User: The target is the bacterial UPF0102 protein CAAU_1667.

Target sequence: MFNKKKLGYLGEEIASRYLINKGYLIIQKNFRTKFGEIDIIARDGRYLVFVEVKLRKSLNLGYPREAVDYYKQQRIRNLANLYLAKKRIKDAFIRFDVVEIMLDENENVKSIYLIQNAFE

Starting binder: DDLDRIRAFFESEKRKADSAEVEVKDGGDYLPINMEFRNKSAPVPKVFFAIYNKRTGRGNIFPVFVPIR

Predicted starting complex, target first:
């Protein structure tokens, strides 16, 4: 059985490499607090980008892409504000991105999608 | 085995390019492969990202669209 924690780390490594290929500069992975965690923090040009990595299994073609739910979005916004305060960043262009990785039942990577500006 | 297919893909693209680079990182159960092909006439490289599953022998090649700078 695939360990969920091990799957999460693998997804973040795949996503990080994909983002680097897209021209992102990875600043930090796994920014953890008592209130939750941000998977990847990166720079894309002028933007400071907070990235959520979604790892999903699909048995069929055309599996619908789902947005990060409202409560998760709010948690990520709060965590981003904590990061800004901790790093004393006052004037930044902020963006929230999602990287979606689809696996088949044998854990082969079927697709990688980057959704820029996935929520505000 | 799809690693052979990925190698054949790289060699085919390399013949079409002025220069080619490959970077392979150890990703545990996965082998991420970054392939970059440059032509003097193009403003940006052609980039492909392959993810090979060491456990199954299956891999896919994903084109990466590099923005013009």
């Amino acid at each position: 059985m695939f360990n969920k924690k091990k799957l999460g780390y693998l997804g973040e490594e795949i996503a990080s490499r994909y983002l680097i290929n897209k021209g992102y500069l990875i600043i930090q992975k796994n920014f953890r607090t008592k209130f939750g965690e941000i998977d990847i923090i990166a720079r894309d040009g002028r933007y400071l980008v907070f990235v959520e990595v979604k790892l999903r299994k699909s048995l069929n073609l055309g599996y619908p892409r789902e947005a990060v739910d409202y409560y998760k979005q709010q948690r990520i916004r709060n965590l981003a504000n904590l990061y800004l305060a901790k790093k004393r960043i006052k004037d930044a262009f902020i963006r929230f991105d999602v990287v979606e990785i689809m696996l088949d039942e044998n854990e082969n990577v079927k697709s990688i999608y980057l959704i820029q500006n996935a929520f505000e | 085995d799809d690693l052979d297919r990925i190698r054949a893909f790289f060699e085919s693209e390399k013949r079409k390019a002025d220069s080619a680079e490959v970077e392979v990182k150890d990703g545990g159960d996965y082998l991420p492969i970054n392939m970059e092909f440059r032509n003097k006439s193009a403003p940006v490289p052609k980039v492909f990202f392959a993810i090979y599953n060491k456990r199954t022998g299956r891999g896919n090649i994903f084109p990466v669209f590099v923005p013009i700078r």

All structures and binding outcomes here are predictions from modeled target–binder complexes, not measurements.

What does Phe62Gln do for the binder?

Expert: It is predicted to be neutral. Phe62, on the binder's fourth strand, lies against target Val109, Lys110, Ser111 and Ile112, which glutamine only grazes. Binder Asn60 also loses its hydrogen bond to the backbone of target Val109. New contacts may compensate, as binder Asn34 meets target Arg17 and binder Pro67 meets target Lys22. The starting design stays.

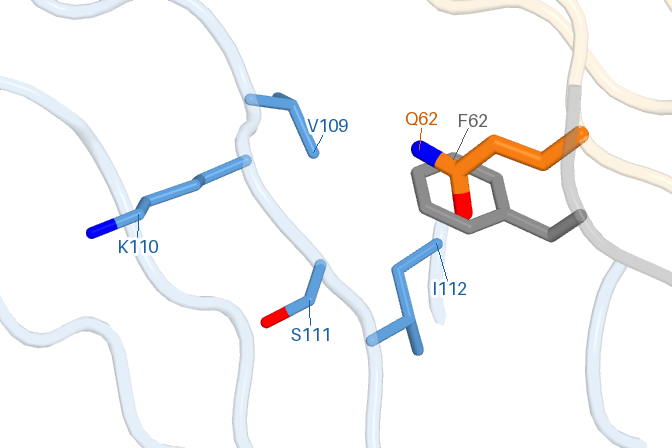
Phe62Gln beside target Val109, Lys110, Ser111 and Ile112, with the old side chain gray, the new one orange and target residues blue. In every panel, a dashed line is a polar contact in that particular model; the text goes by what most predictions agree on, which may be fewer bonds.

User: What about Phe65Trp?

Expert: The calculation is indifferent to it, so it is not kept. Phe65, in a binder loop, only brushes target Lys22, and tryptophan is just as loosely placed beside target Asn21 and Lys22. The larger ring apparently finds little to bury.

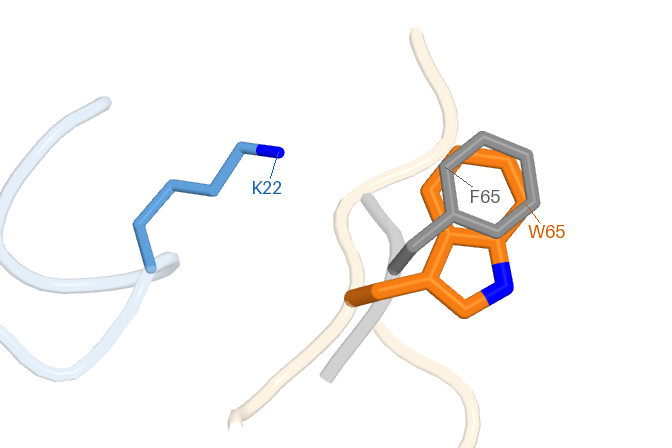
Phe65Trp near target Lys22.

User: How does Lys25Arg fare?

Expert: It is predicted to be harmless but no help. On the binder's first strand, Lys25 sits near target Arg17, another positive charge. Arginine adds packing against that residue but preserves the likely repulsion. Lys25 stays.

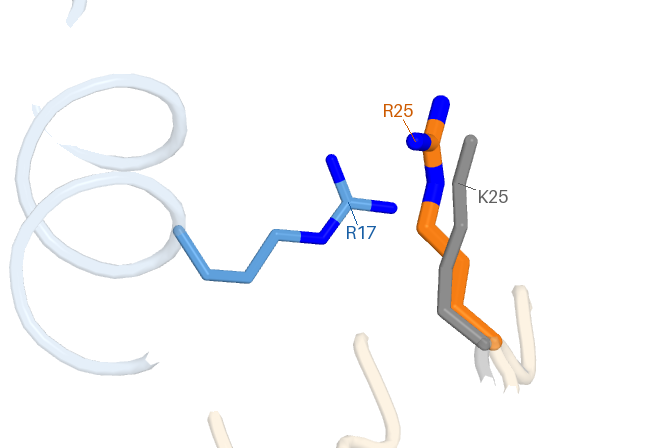
Lys25Arg with target Arg17.

User: And Asn53Thr?

Expert: This is a large predicted loss. Asn53, on the binder's third strand, hydrogen-bonds to target Asn108 and the backbone of target Glu107. With threonine, the model cannot place the binder reliably. The shorter, branched side chain probably cannot reproduce those bonds to the target loop.

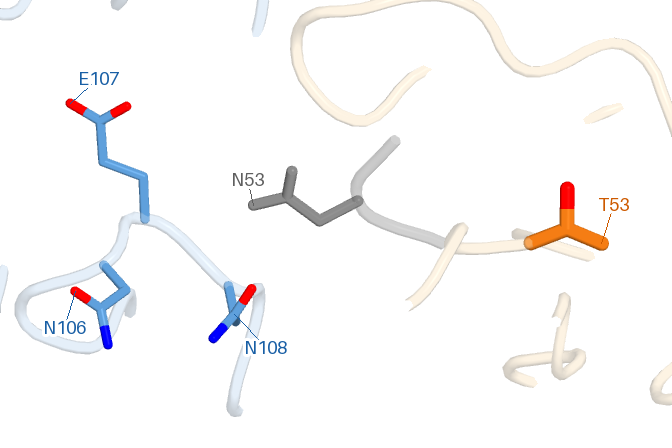
Asn53Thr, laid onto the earlier design's pose, with target Asn106, Glu107 and Asn108.

User: What happens with Phe49Leu?

Expert: The prediction is neutral. Phe49, on the binder's third strand, rests against target Ile14, Arg17 and Ile112. Leucine keeps the arginine contact and trades the two isoleucines for target Tyr18, apparently an even exchange. The starting design remains the best so far.

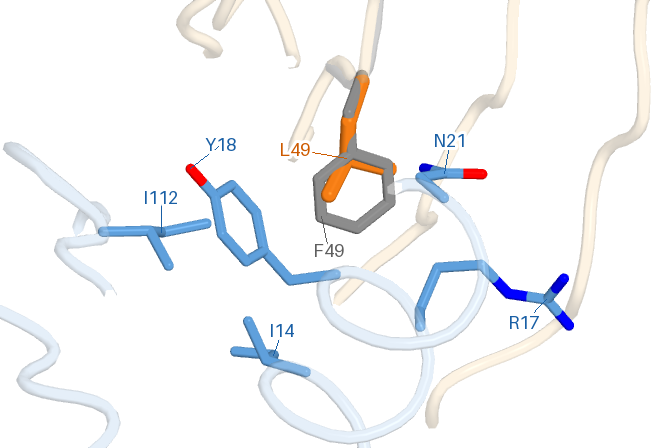
Phe49Leu among target Ile14, Arg17, Tyr18, Asn21 and Ile112.

User: What does Phe65Glu do?

Expert: It is predicted to be beneficial and gives the best design so far. Like phenylalanine, glutamate hardly reaches target Lys22, but binder Pro67 now settles against that lysine. A negative charge may suit this lightly engaged position near a positive residue better than an aromatic ring does, although no salt bridge appears.

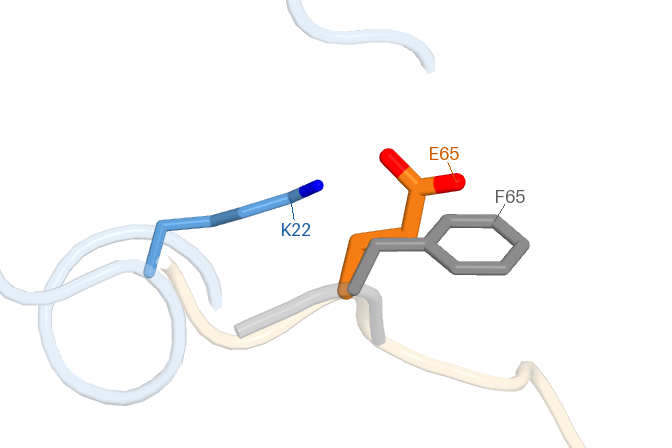
Phe65Glu near target Lys22.

User: With Glu65 carried forward, how about Arg55Tyr?

Expert: The calculation disfavors it. From a binder loop, Arg55 forms a salt bridge with target Glu107 and a hydrogen bond to the backbone of target Asn106. The tyrosine variant has no dependable modeled position. A rigid, uncharged ring may be a poor match for this polar, acidic spot.

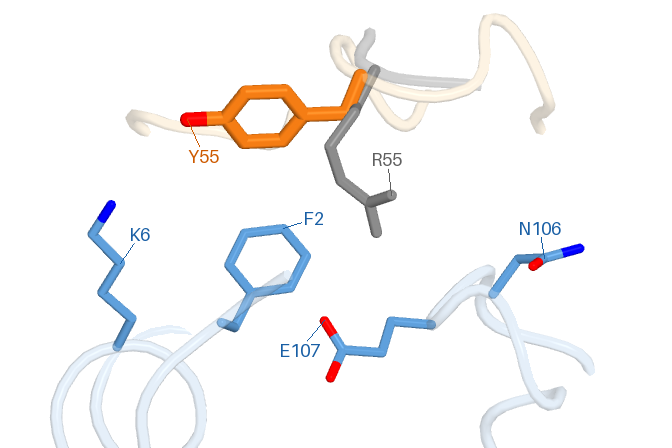
Arg55Tyr with target Phe2, Lys6, Asn106 and Glu107.

User: And Asn53Asp?

Expert: It is predicted to be strongly deleterious. In the best design so far, binder Asn53 hydrogen-bonds to target Asn108 and the backbones of target Asn106 and Glu107. Aspartate leaves the binding arrangement uncertain. It has nearly the same shape but lacks the amide's hydrogen-bond donor and brings negative charge near target Glu107. Together with the threonine trial, this suggests that both reach and amide chemistry matter.

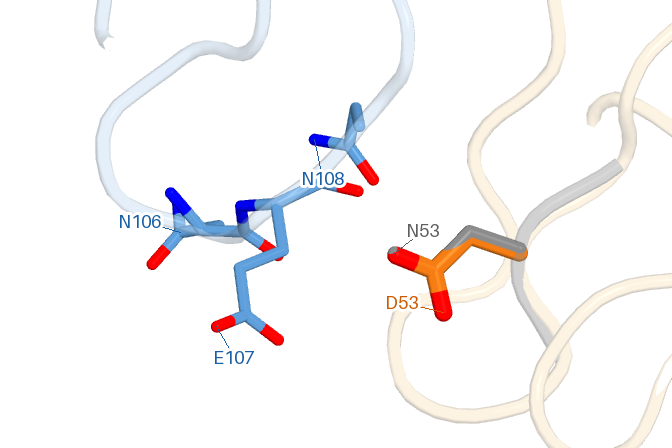
Asn53Asp, superimposed on the earlier design's pose, beside target Asn106, Glu107 and Asn108.

User: How does Phe62Tyr compare?

Expert: By the model, this variant is far less likely to bind. Binder Phe62 covers target Val109 through Ile112, whereas tyrosine yields no trustworthy complex. Since glutamine is tolerated in the starting design, polarity alone seems an unlikely cause. Perhaps the rigid ring forces the added hydroxyl into a space that cannot accept it.

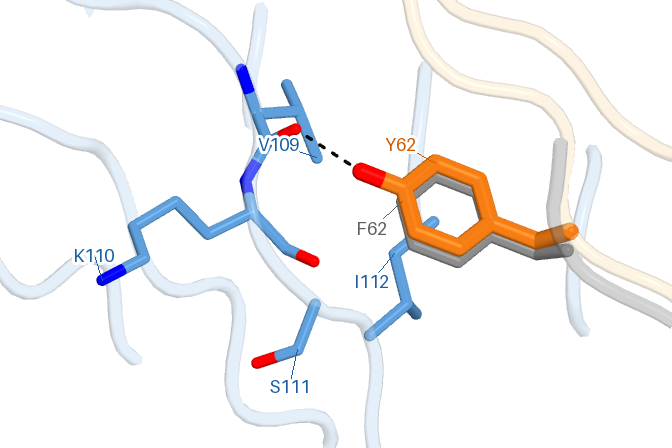
Phe62Tyr beside target Val109, Lys110, Ser111 and Ile112.

User: What about Asn34Ile?

Expert: It is predicted to be harmful. Asn34, on the binder's second strand, hydrogen-bonds to target Asn21. Isoleucine's side chain cannot, and it only skims target Arg17 and Asn21. Binder Phe62 also loses contact with target Ile112, and binder Val64 with target Asn21, so the polar bond may help seat the surrounding surface.

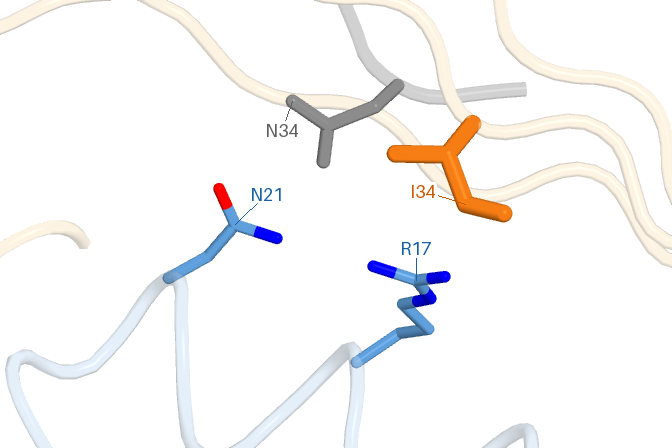
Asn34Ile with target Arg17 and Asn21.

User: What is the effect of Ile51Gly?

Expert: The predicted loss is large. Ile51, on the binder's third strand, nestles against target Ile14, Val109 and Ile112. Glycine has no side chain to offer them, and the model finds no convincing placement for the binder. The substitution probably leaves a hydrophobic gap and may loosen the strand too.

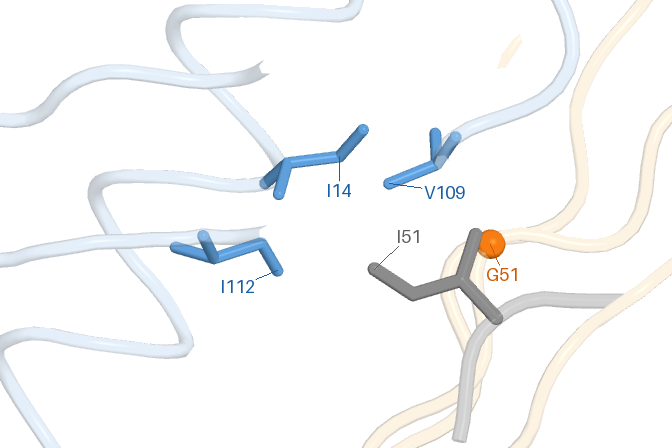
Ile51Gly among target Ile14, Val109 and Ile112.

User: And Thr56Tyr?

Expert: It is strongly disfavored by the calculation. Thr56, in a binder loop, both hydrogen-bonds to target Asn108 and presses against it. With tyrosine, the pose becomes unreliable. Its hydroxyl sits much farther from the backbone, on a bulky ring, and probably cannot serve the same role.

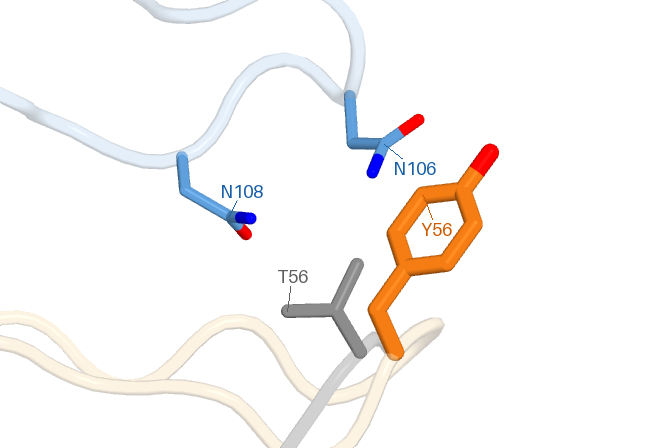
Thr56Tyr near target Asn106 and Asn108.

User: What about Thr56Leu?

Expert: It too is predicted to be very harmful. Leucine cannot make threonine's side-chain hydrogen bond to target Asn108, and again the complex is poorly defined. Both trials suggest a need for a small polar residue. The best design so far still carries only Phe65Glu.

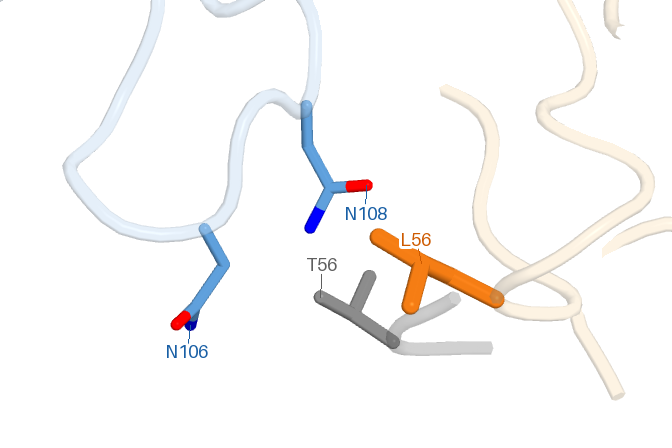
Thr56Leu near target Asn106 and Asn108.

User: How does Pro32Leu fare?

Expert: It brings a predicted gain and is kept alongside Phe65Glu. Pro32, on the binder's second strand, has no consistent contact with the target. Leucine reaches Glu13, Ile14 and Arg17 on the target helix, while binder Asp29 and Tyr30 gain contact with target Phe2. Leucine probably fills unused space, and replacing proline, which lacks a backbone NH, may also steady the strand.

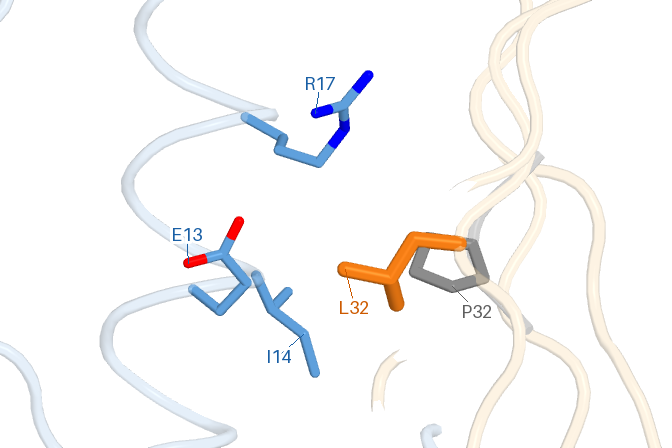
Pro32Leu with target Glu13, Ile14 and Arg17.

User: What does Arg55Lys do?

Expert: It is predicted to be neutral, so Arg55 stays. The salt bridge to target Glu107 disappears, lysine finds no lasting partner, and binder Asp29 loses contact with target Phe2. That bridge therefore seems dispensable here. The contrast with tyrosine may reflect lysine's flexibility or its positive charge.

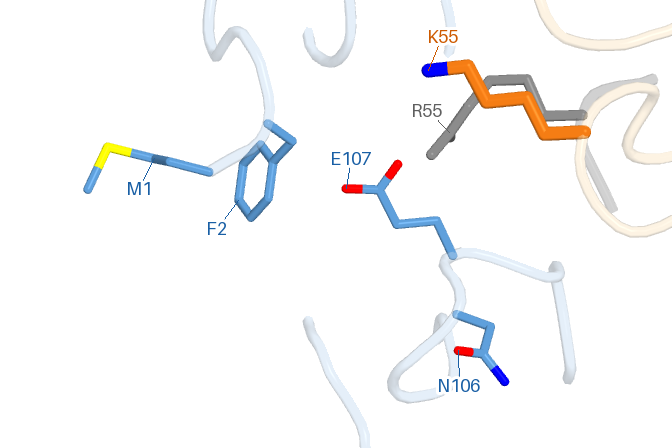
Arg55Lys with target Met1, Phe2, Asn106 and Glu107.

User: What about Phe49Leu in the best design so far?

Expert: Here it is favored by the calculation and is kept. Binder Phe49 contacts target Ile14, Arg17, Tyr18 and Ile112, of which leucine retains only Arg17. Binder Asn34 gains packing against that arginine, and the backbone of binder Glu65 hydrogen-bonds to target Lys22. Meanwhile, binder Lys25 stops packing against target Glu13 and Arg17, and binder Asp29 against target Phe2.

The same substitution is neutral in the starting design, so context matters. With binder Leu32 now covering target Ile14, a smaller residue may let the surfaces settle together, but Glu65 is also new since that trial, and their influences cannot be separated.

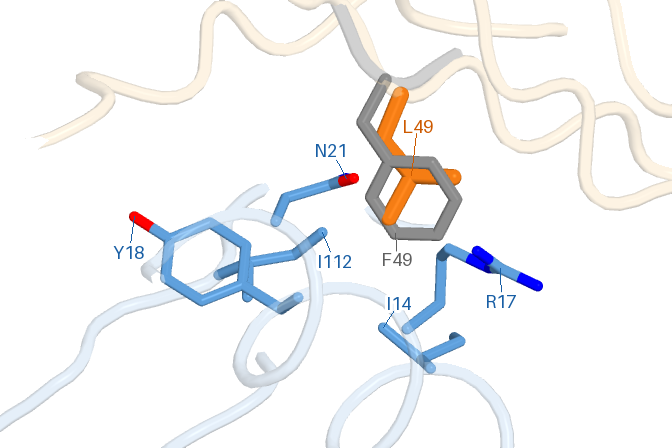
Phe49Leu beside target Ile14, Arg17, Tyr18, Asn21 and Ile112.

User: Which design is best overall?

Expert: It is Pro32Leu + Phe49Leu + Phe65Glu, a large predicted gain over the start, with a confidently modeled interface.

Final binder: DDLDRIRAFFESEKRKADSAEVEVKDGGDYLLINMEFRNKSAPVPKVFLAIYNKRTGRGNIFPVEVPIR

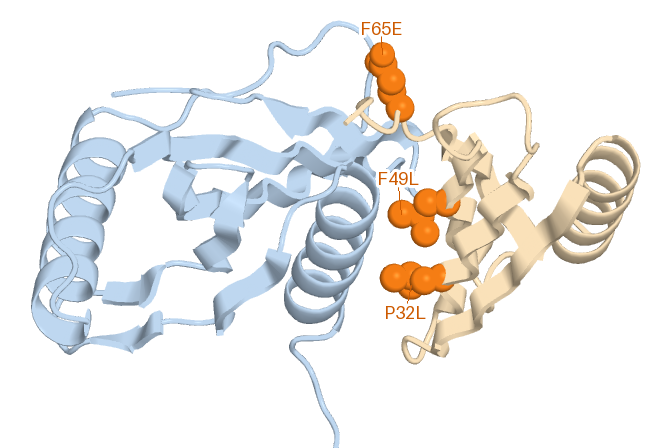
The whole final complex, with the target pale blue, the binder pale orange and the side chains of Pro32Leu + Phe49Leu + Phe65Glu as orange spheres.

User: What does this target want from a binder?

Expert: The predictions favor a hydrophobic center with precise polar contacts beside it. Binder Ile51 spans target Ile14 and Val109, while binder Leu32 and Leu49 lie along the target helix, with Leu49 helping only once the other two substitutions are present. Binder Phe62 covers target Val109 through Ile112, though glutamine is tolerated there in the starting design.

At the target's Asn106 to Asn108 loop, the model prefers an amide at binder position 53, a small hydroxyl-bearing residue at 56 and a flexible positive one at 55. It also favors binder Asn34 opposite target Asn21, and glutamate over an aromatic ring at binder position 65. Binder Glu23, Lys25 and Asp29 form modeled salt bridges with target Arg17, Glu13 and Lys6, respectively, though no trial isolates their value.

In the binder, the predictions argue against threonine or aspartate at 53, bulky residues at 56, glycine at 51, isoleucine at 34, and tyrosine at 55 or 62.